# A helical minibinder against an archaeal 5-formyltetrahydrofolate cyclo-ligase

An arginine in a surface loop marks the site considered here on an archaeal 5-formyltetrahydrofolate cyclo-ligase. The site also takes in a helix bearing acidic and aliphatic side chains, and a stretch containing phenylalanine, proline and glycine. The binder has 64 residues and meets this surface with two helices. All structures and outcomes described here are computed predictions, and none has been measured.

Target sequence: MNKDGLRKVMIGKRNFLTKQEIFDKSKLVQQNLFSLPEFQQAKNVLSYVSFGTEVRTQDIIEHCLIEGKKVVVLFTDIQKHKLLLFKFESFELLAPSDFGIPEPNPKIAKPAKAKDLDLIIAPGLAFDEHKHRVGYGKGYFDSFLSDLKNKSPVVALAYDFQVVDSVPVEENDVKVDKIVTDKRIIE

Starting binder sequence: MKKKYTKKQRKKARKLMEKTERAYANLFEAIKNNDKLSEEEKREKMEELDLDFQTMESVFQEVL

The predicted pose of the binder on its target:
Amino acid sequence: MNKDGLRKVMIGKRNFLTKQEIFDKSKLVQQNLFSLPEFQQAKNVLSYVSFGTEVRTQDIIEHCLIEGKKVVVLFTDIQKHKLLLFKFESFELLAPSDFGIPEPNPKIAKPAKAKDLDLIIAPGLAFDEHKHRVGYGKGYFDSFLSDLKNKSPVVALAYDFQVVDSVPVEENDVKVDKIVTDKRIIE
Amino acid sequence: MKKKYTKKQRKKARKLMEKTERAYANLFEAIKNNDKLSEEEKREKMEELDLDFQTMESVFQEVL
Repeated sequence: MNKDGLRKVMIGKRNFLTKQEIFDKSKLVQQNLFSLPEFQQAKNVLSYVSFGTEVRTQDIIEHCLIEGKKVVVLFTDIQKHKLLLFKFESFELLAPSDFGIPEPNPKIAKPAKAKDLDLIIAPGLAFDEHKHRVGYGKGYFDSFLSDLKNKSPVVALAYDFQVVDSVPVEENDVKVDKIVTDKRIIE
Repeated sequence: MKKKYTKKQRKKARKLMEKTERAYANLFEAIKNNDKLSEEEKREKMEELDLDFQTMESVFQEVL
């Protein structure tokens, strides 16, 4: 199965999750993430802000802020075809958009740099037990990871059904360091 | 067993909760009043916001 076929399968499986299943599975992922030394020791964390059926990160972000960790979030700039990084001090950063998807509030958004990140929480559609990752197909996150000057730990969050025996691998794909699912930690 | 939080962490959580509540109230109202969305699209987006608010509310309840 090629990457596009695998993406369609995994999007389909995520779309069958109920809201309660997303909530329950995401809490289990959170518990496993919080058990990691990489999370406990991290002081400057980059995270995605979950959308749709992704493993939820809103609670992870609130935990980080309460514990005094600095948080940086990723947003996609579709027009510029690149990821933008913002300092995240509270959910006040998020403003309404015309399509009902929260986006950075231009009045208060502060750009962030990738420098000094000590943990990266990564999304994805499919993974294997060798920590290869298949993303949404635009390559933005792989480019971001390959451009990092420092080797910050990269921990992916996934539902366990997103982990398969083998994913297709291309030359420019970037492996993650660990995969945290609702059932286990792959390291 | 319940994780212990410091007085400083609880004070910060209380301030964050107020900001999160205001932010999500604004997001809910923006979806309700968005003439570009169908009623089904509004329902789906408000359900997602409610899911995220519930997950964050559980964090505040754990800390406070």

Each mutant is compared with the baseline, the best design up to that point. Swaps always refer to the binder, and target residues are identified as such.

## The target's arginine and the surrounding loops

With A30Y+L49I, the modelled interface deteriorates sharply. In helix 1, binder A30 rests against target P96, and tyrosine extends this contact to target S97 and D98, hydrogen bonding to the latter. In helix 2, L49 only grazes target P102, and isoleucine makes no lasting contact. Binder E48 meanwhile loses its salt bridge to target R56. That loss may outweigh what the tyrosine adds, although neither swap can be blamed alone.

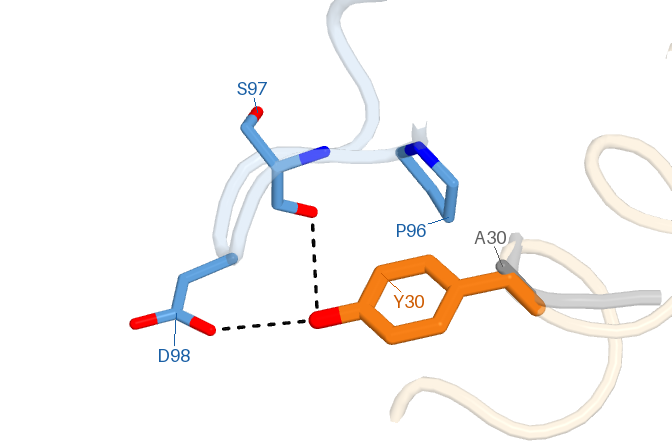
A30Y beside target P96, S97 and D98, with the old side chain in gray, the new one in orange and target residues in blue. Throughout, dashed lines are the polar contacts of just the one model drawn; the text follows the consensus of the predictions, so the two can differ.

Q9E+D52Q is predicted to be damaging. Position 9, in helix 1, lies against target I66 as either glutamine or glutamate. Binder D52, in helix 2, forms a salt bridge with target R56 and a hydrogen bond with target Q58. The neutral glutamine still touches that residue but makes neither bond, a plausible cost, though the new charge at position 9 may also contribute.

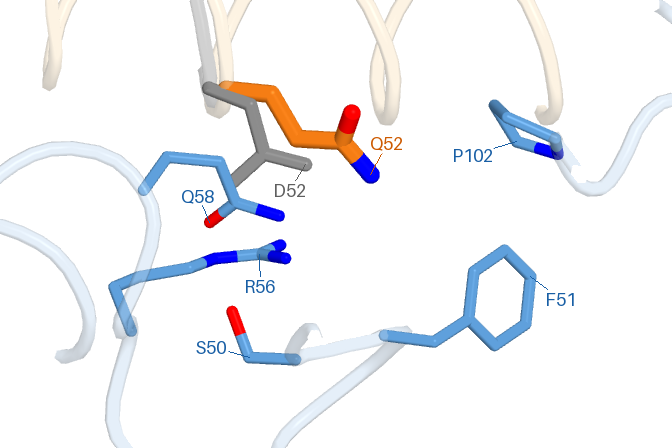
D52Q with target S50, F51, R56, Q58 and P102.

For K45R+T55V, predicted affinity rises, and this mutant becomes the baseline. Both swaps lie in helix 2. Arginine keeps the lysine's hydrogen bond to the backbone of target F99, while its packing shifts from target F99 and G100 to I101. Valine retains the threonine's contacts with target F23 and D59, and binder L51 gains one with target R56. Replacing a hydroxyl with a methyl group may suit the neighboring aromatic ring, but the effects of the swaps are not separated.

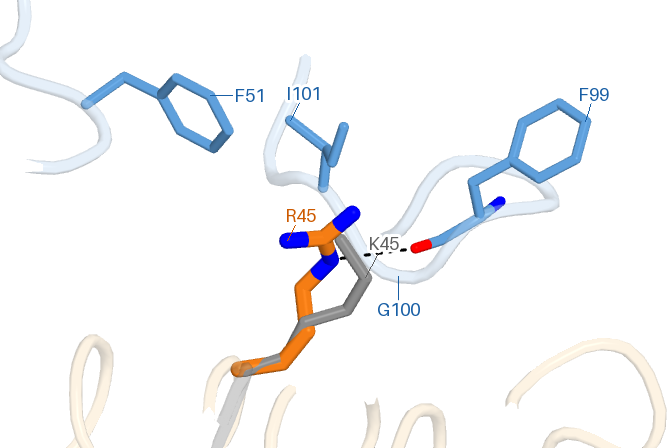
K45R near target F51, F99, G100 and I101.

L16Y+E48A is predicted to destabilize the complex. At position 16 in helix 1, tyrosine meets target L65, I66 and S90, just as leucine does. Alanine at position 48 gives up the glutamate's packing against target F51 and G52, its hydrogen bond to that glycine's backbone and its salt bridge with target R56. Releasing this loop is a likely cost, though the bulkier tyrosine may share responsibility, and binder Q9 also leaves target I66.

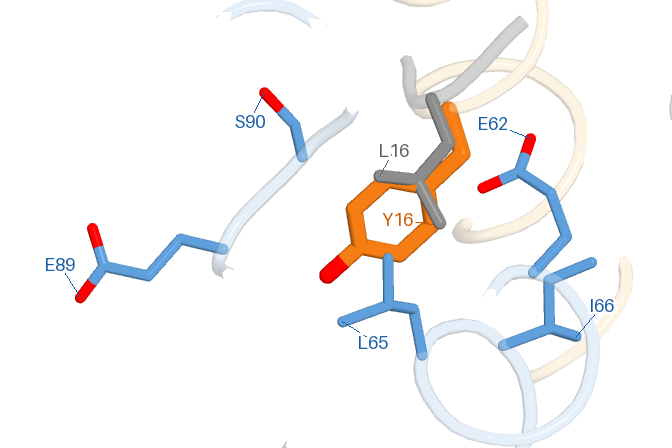
L16Y among target E62, L65, I66, E89 and S90.

K3M+D52F causes a large fall in predicted affinity. Methionine removes the salt bridge between binder K3, in the N-terminal loop, and target E67. Phenylalanine reaches target V49, Q58, F91, L94 and P102, but cannot pair with target R56 as aspartate does. Binder Y24 also loses target F91. The ring may be disturbing neighboring packing while depriving the arginine of a countercharge.

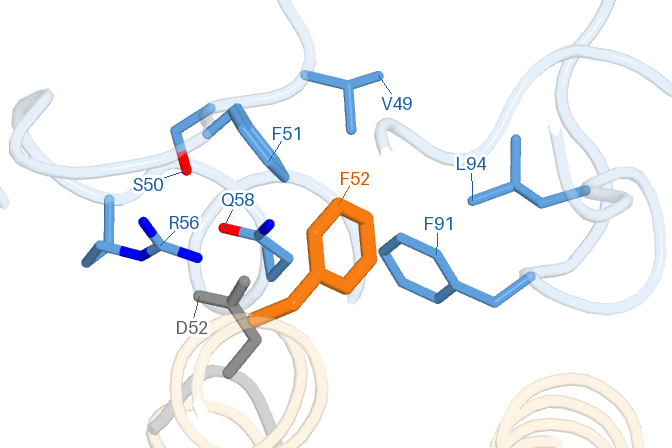
D52F surrounded by target V49, R56, Q58, F91 and L94.

Under K19Y+R45W, the modelled interface deteriorates. Binder position 19, in helix 1, keeps its contacts with target S90 and E92, but tyrosine offers that glutamate no positive charge. Tryptophan preserves the hydrogen bond to the backbone of target F99 and spreads across target F51, G100, I101 and P102, while binder E48 loses its packing against target F51 and G52. Either the lost charge or crowding of this loop could be responsible.

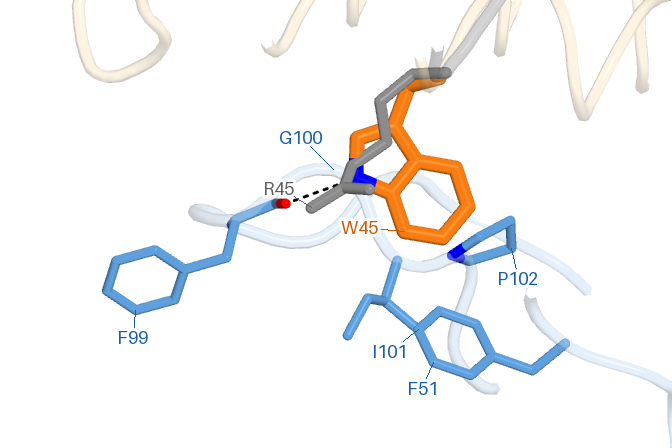
R45W against target F51 and the stretch from F99 to P102.

## The target helix from Q58 to E67

Q9F+K12F is predicted to be severely damaging. In the baseline, binder Q9 contacts target I66, and K12 only brushes target L65 and I66. Both new rings settle against that isoleucine, but binder A13 loses it. Farther away, binder L27 and E48 lose their packing with target P102 and G52, respectively. Such distant changes suggest that added bulk at this end of helix 1 shifts the whole binder.

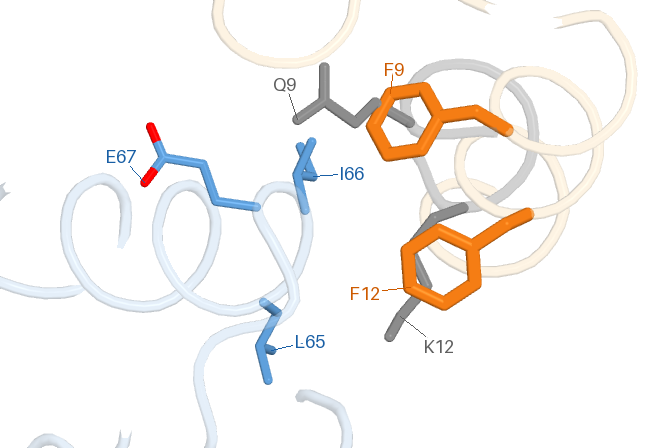
Q9F and K12F beside target L65, I66 and E67.

D52Q+M56S is predicted to be tolerated, with no clear gain, so the baseline stays. Glutamine again forfeits the bonds to target R56 and Q58. In helix 2, serine gives up the methionine's packing against target Q58 and F91 but hydrogen bonds to target E62. The serine may compensate for the lost aspartate, or Q9E may account for much of the earlier penalty. In this setting, the salt bridge from position 52 is dispensable.

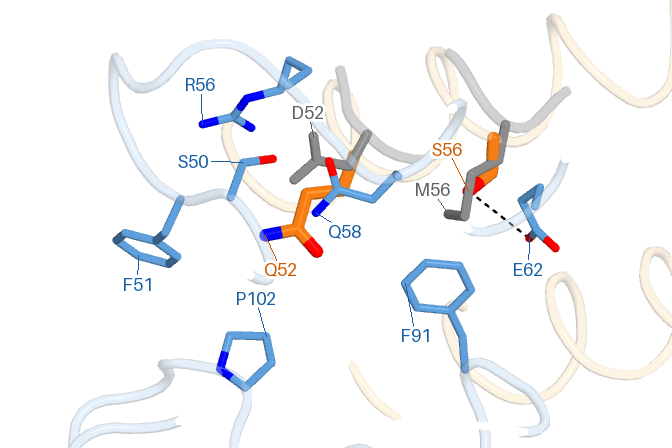
D52Q and M56S with target R56, Q58, E62 and F91.

With M56A+V59A, the modelled interface improves, and both swaps are carried forward. Binder A56 only skims target Q58, D59 and E62. One turn along, A59 keeps the valine's contacts with target D59 and H63 and adds target E62. Elsewhere, binder A23 gains target E92, L27 gains target L94, and R45 gains target G100, although some other contacts lapse. Smaller side chains may let helix 2 sit more comfortably against the target helix.

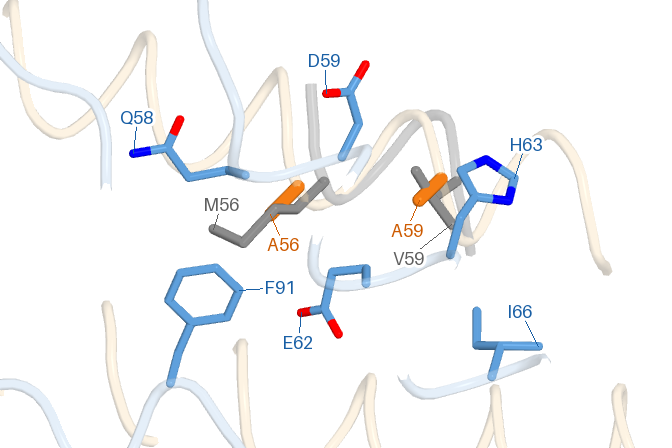
M56A and V59A facing target Q58, D59, E62, H63 and F91.

N34H+A56H leaves predicted affinity essentially unchanged and is not retained. In the binder's connecting loop, N34 makes only glancing contact, whereas histidine hydrogen bonds to the backbone of target S97 and lies against target D98. Binder H56 reaches target Q58 and F91 and hydrogen bonds to target E62. These gains may be offset as binder Y24, L27 and A59 lose target F91, L94 and E62, respectively.

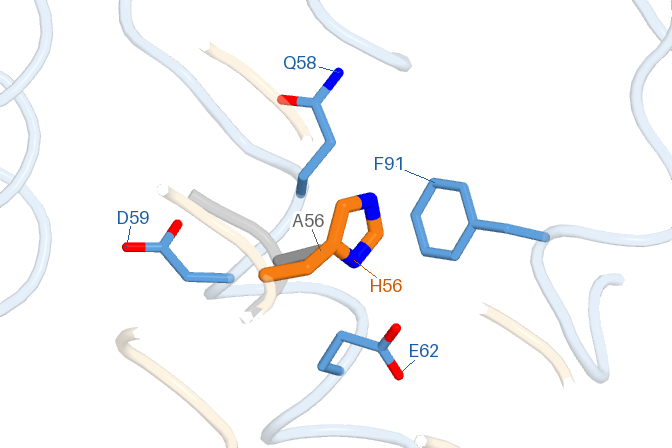
A56H among target Q58, D59, E62 and F91.

For K12Y+L16E, predicted affinity falls. Tyrosine adds target L65 to the lysine's contact with target I66. Glutamate abandons both of these hydrophobic residues, which binder L16 covers, and brings its negative charge close to target E62. Lost nonpolar packing and charge repulsion offer a reasonable explanation, together with the loss of the salt bridge from binder K3 to target E67.

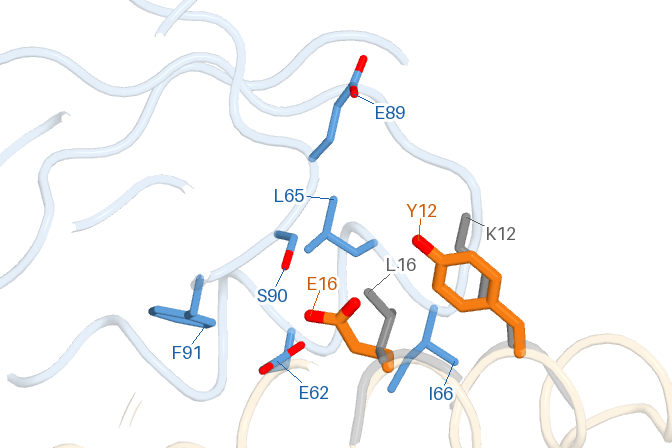
K12Y and L16E near target E62, L65, I66 and S90.

## The target segment from E92 to P102

K3N+R45W is predicted to be tolerated but does not displace the baseline. Asparagine loses the salt bridge to target E67 and finds no stable partner. Tryptophan reproduces the arginine's hydrogen bond to the backbone of target F99 and its packing against target G100 and I101. Neither positive charge appears essential. This hints that D52F and K19Y matter more in the earlier mutants at these positions, although the baseline has since changed.

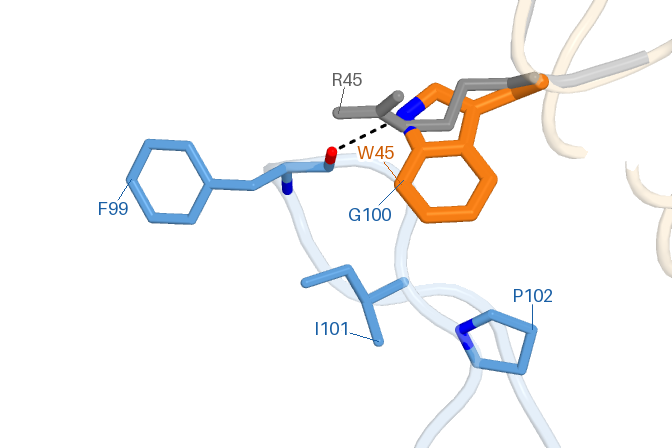
R45W alongside target F99, G100, I101 and P102.

With R22P+R45A, the modelled interface holds about level, and the baseline is kept. Proline removes the salt bridge from binder R22 to target E92, and would ordinarily be expected to strain helix 1. Alanine loses the hydrogen bond to target F99 and scarcely reaches target G100. Binder L51 gains target R56, but the contacts do not explain why these losses cost so little.

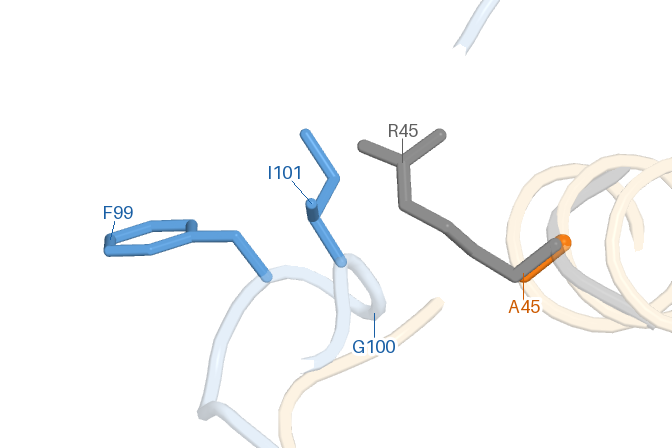
R45A opposite target F99, G100 and I101.

## The patch around target I66

A13L+L16R is predicted to destabilize the complex. Leucine at position 13 touches target I66, as alanine does. Arginine preserves the contacts of binder L16 with target L65 and I66 and adds a hydrogen bond to the backbone of target E89. However, binder K3, Q9 and K19 lose target E67, I66 and S90, respectively. The larger side chains may hold neighboring parts of the binder away from the surface.

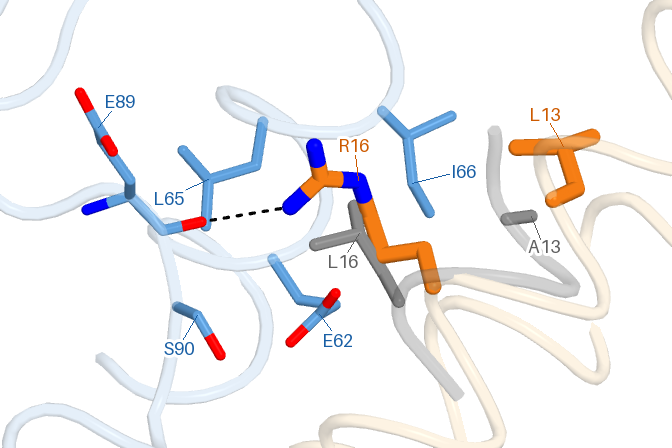
A13L and L16R with target L65, I66, E89 and S90.

T20W+F60I lowers predicted affinity. In helix 1, tryptophan trades the threonine's hydrogen bond to target E62 for contact with target F91, which binder Y24 loses. In helix 2, F60 spans target E62 and I66, while the shorter isoleucine reaches only the glutamate. Either the missing hydrogen bond or the thinner hydrophobic cover could account for the decline.

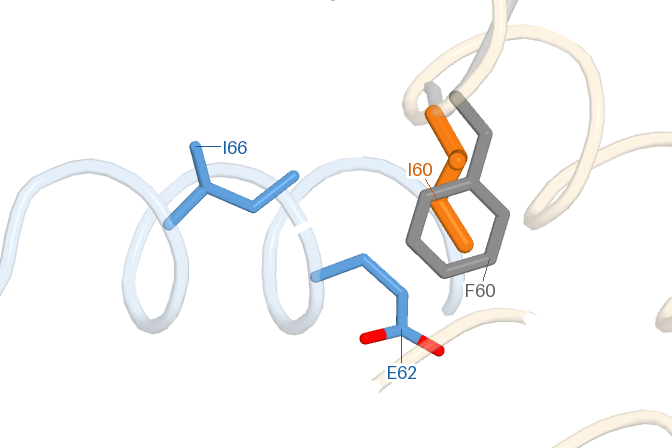
F60I next to target E62 and I66.

## The interface as a whole

The best design overall is K45R+T55V+M56A+V59A. Its modelled interface improves on that of the starting binder and is predicted with confidence.

Final binder sequence: MKKKYTKKQRKKARKLMEKTERAYANLFEAIKNNDKLSEEEKRERMEELDLDFQVAESAFQEVL

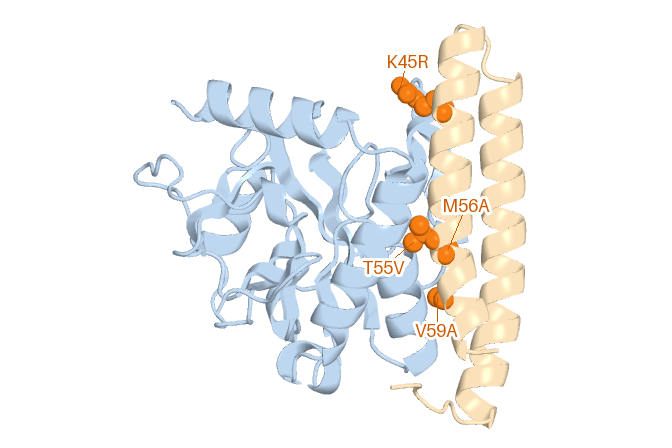
The whole final complex, with the target in pale blue, the binder in pale orange and the side chains that differ from the start as orange spheres.

The predictions favor a binder that covers target L65 and I66 with closely fitting nonpolar side chains: alanine at 13, leucine at 16 and phenylalanine at 60. Binder T20 supplies a hydrogen bond to target E62, while Y24 and L27, neither of which is varied, continue the packing across target F91 and P96. Near target R56, the favored designs retain acidic residues at 48 and 52, although glutamine at 52 is tolerated alongside serine at 56. Along helix 2, the preferred combination is compact, with valine at 55 and alanine at 56 and 59. Position 45 carries arginine but accepts tryptophan or alanine in some pairings, and the charges at 3 and 22 seem optional.

Because every mutant combines swaps, these preferences remain inferences. The predictions argue against paired aromatic residues at 9 and 12, a larger or charged replacement for L16, phenylalanine at 52, and changes that detach binder E48 from the loop bearing target R56. In general, they favor side chains that preserve the fit of their neighbors over bulky ones that gain contacts at those neighbors' expense.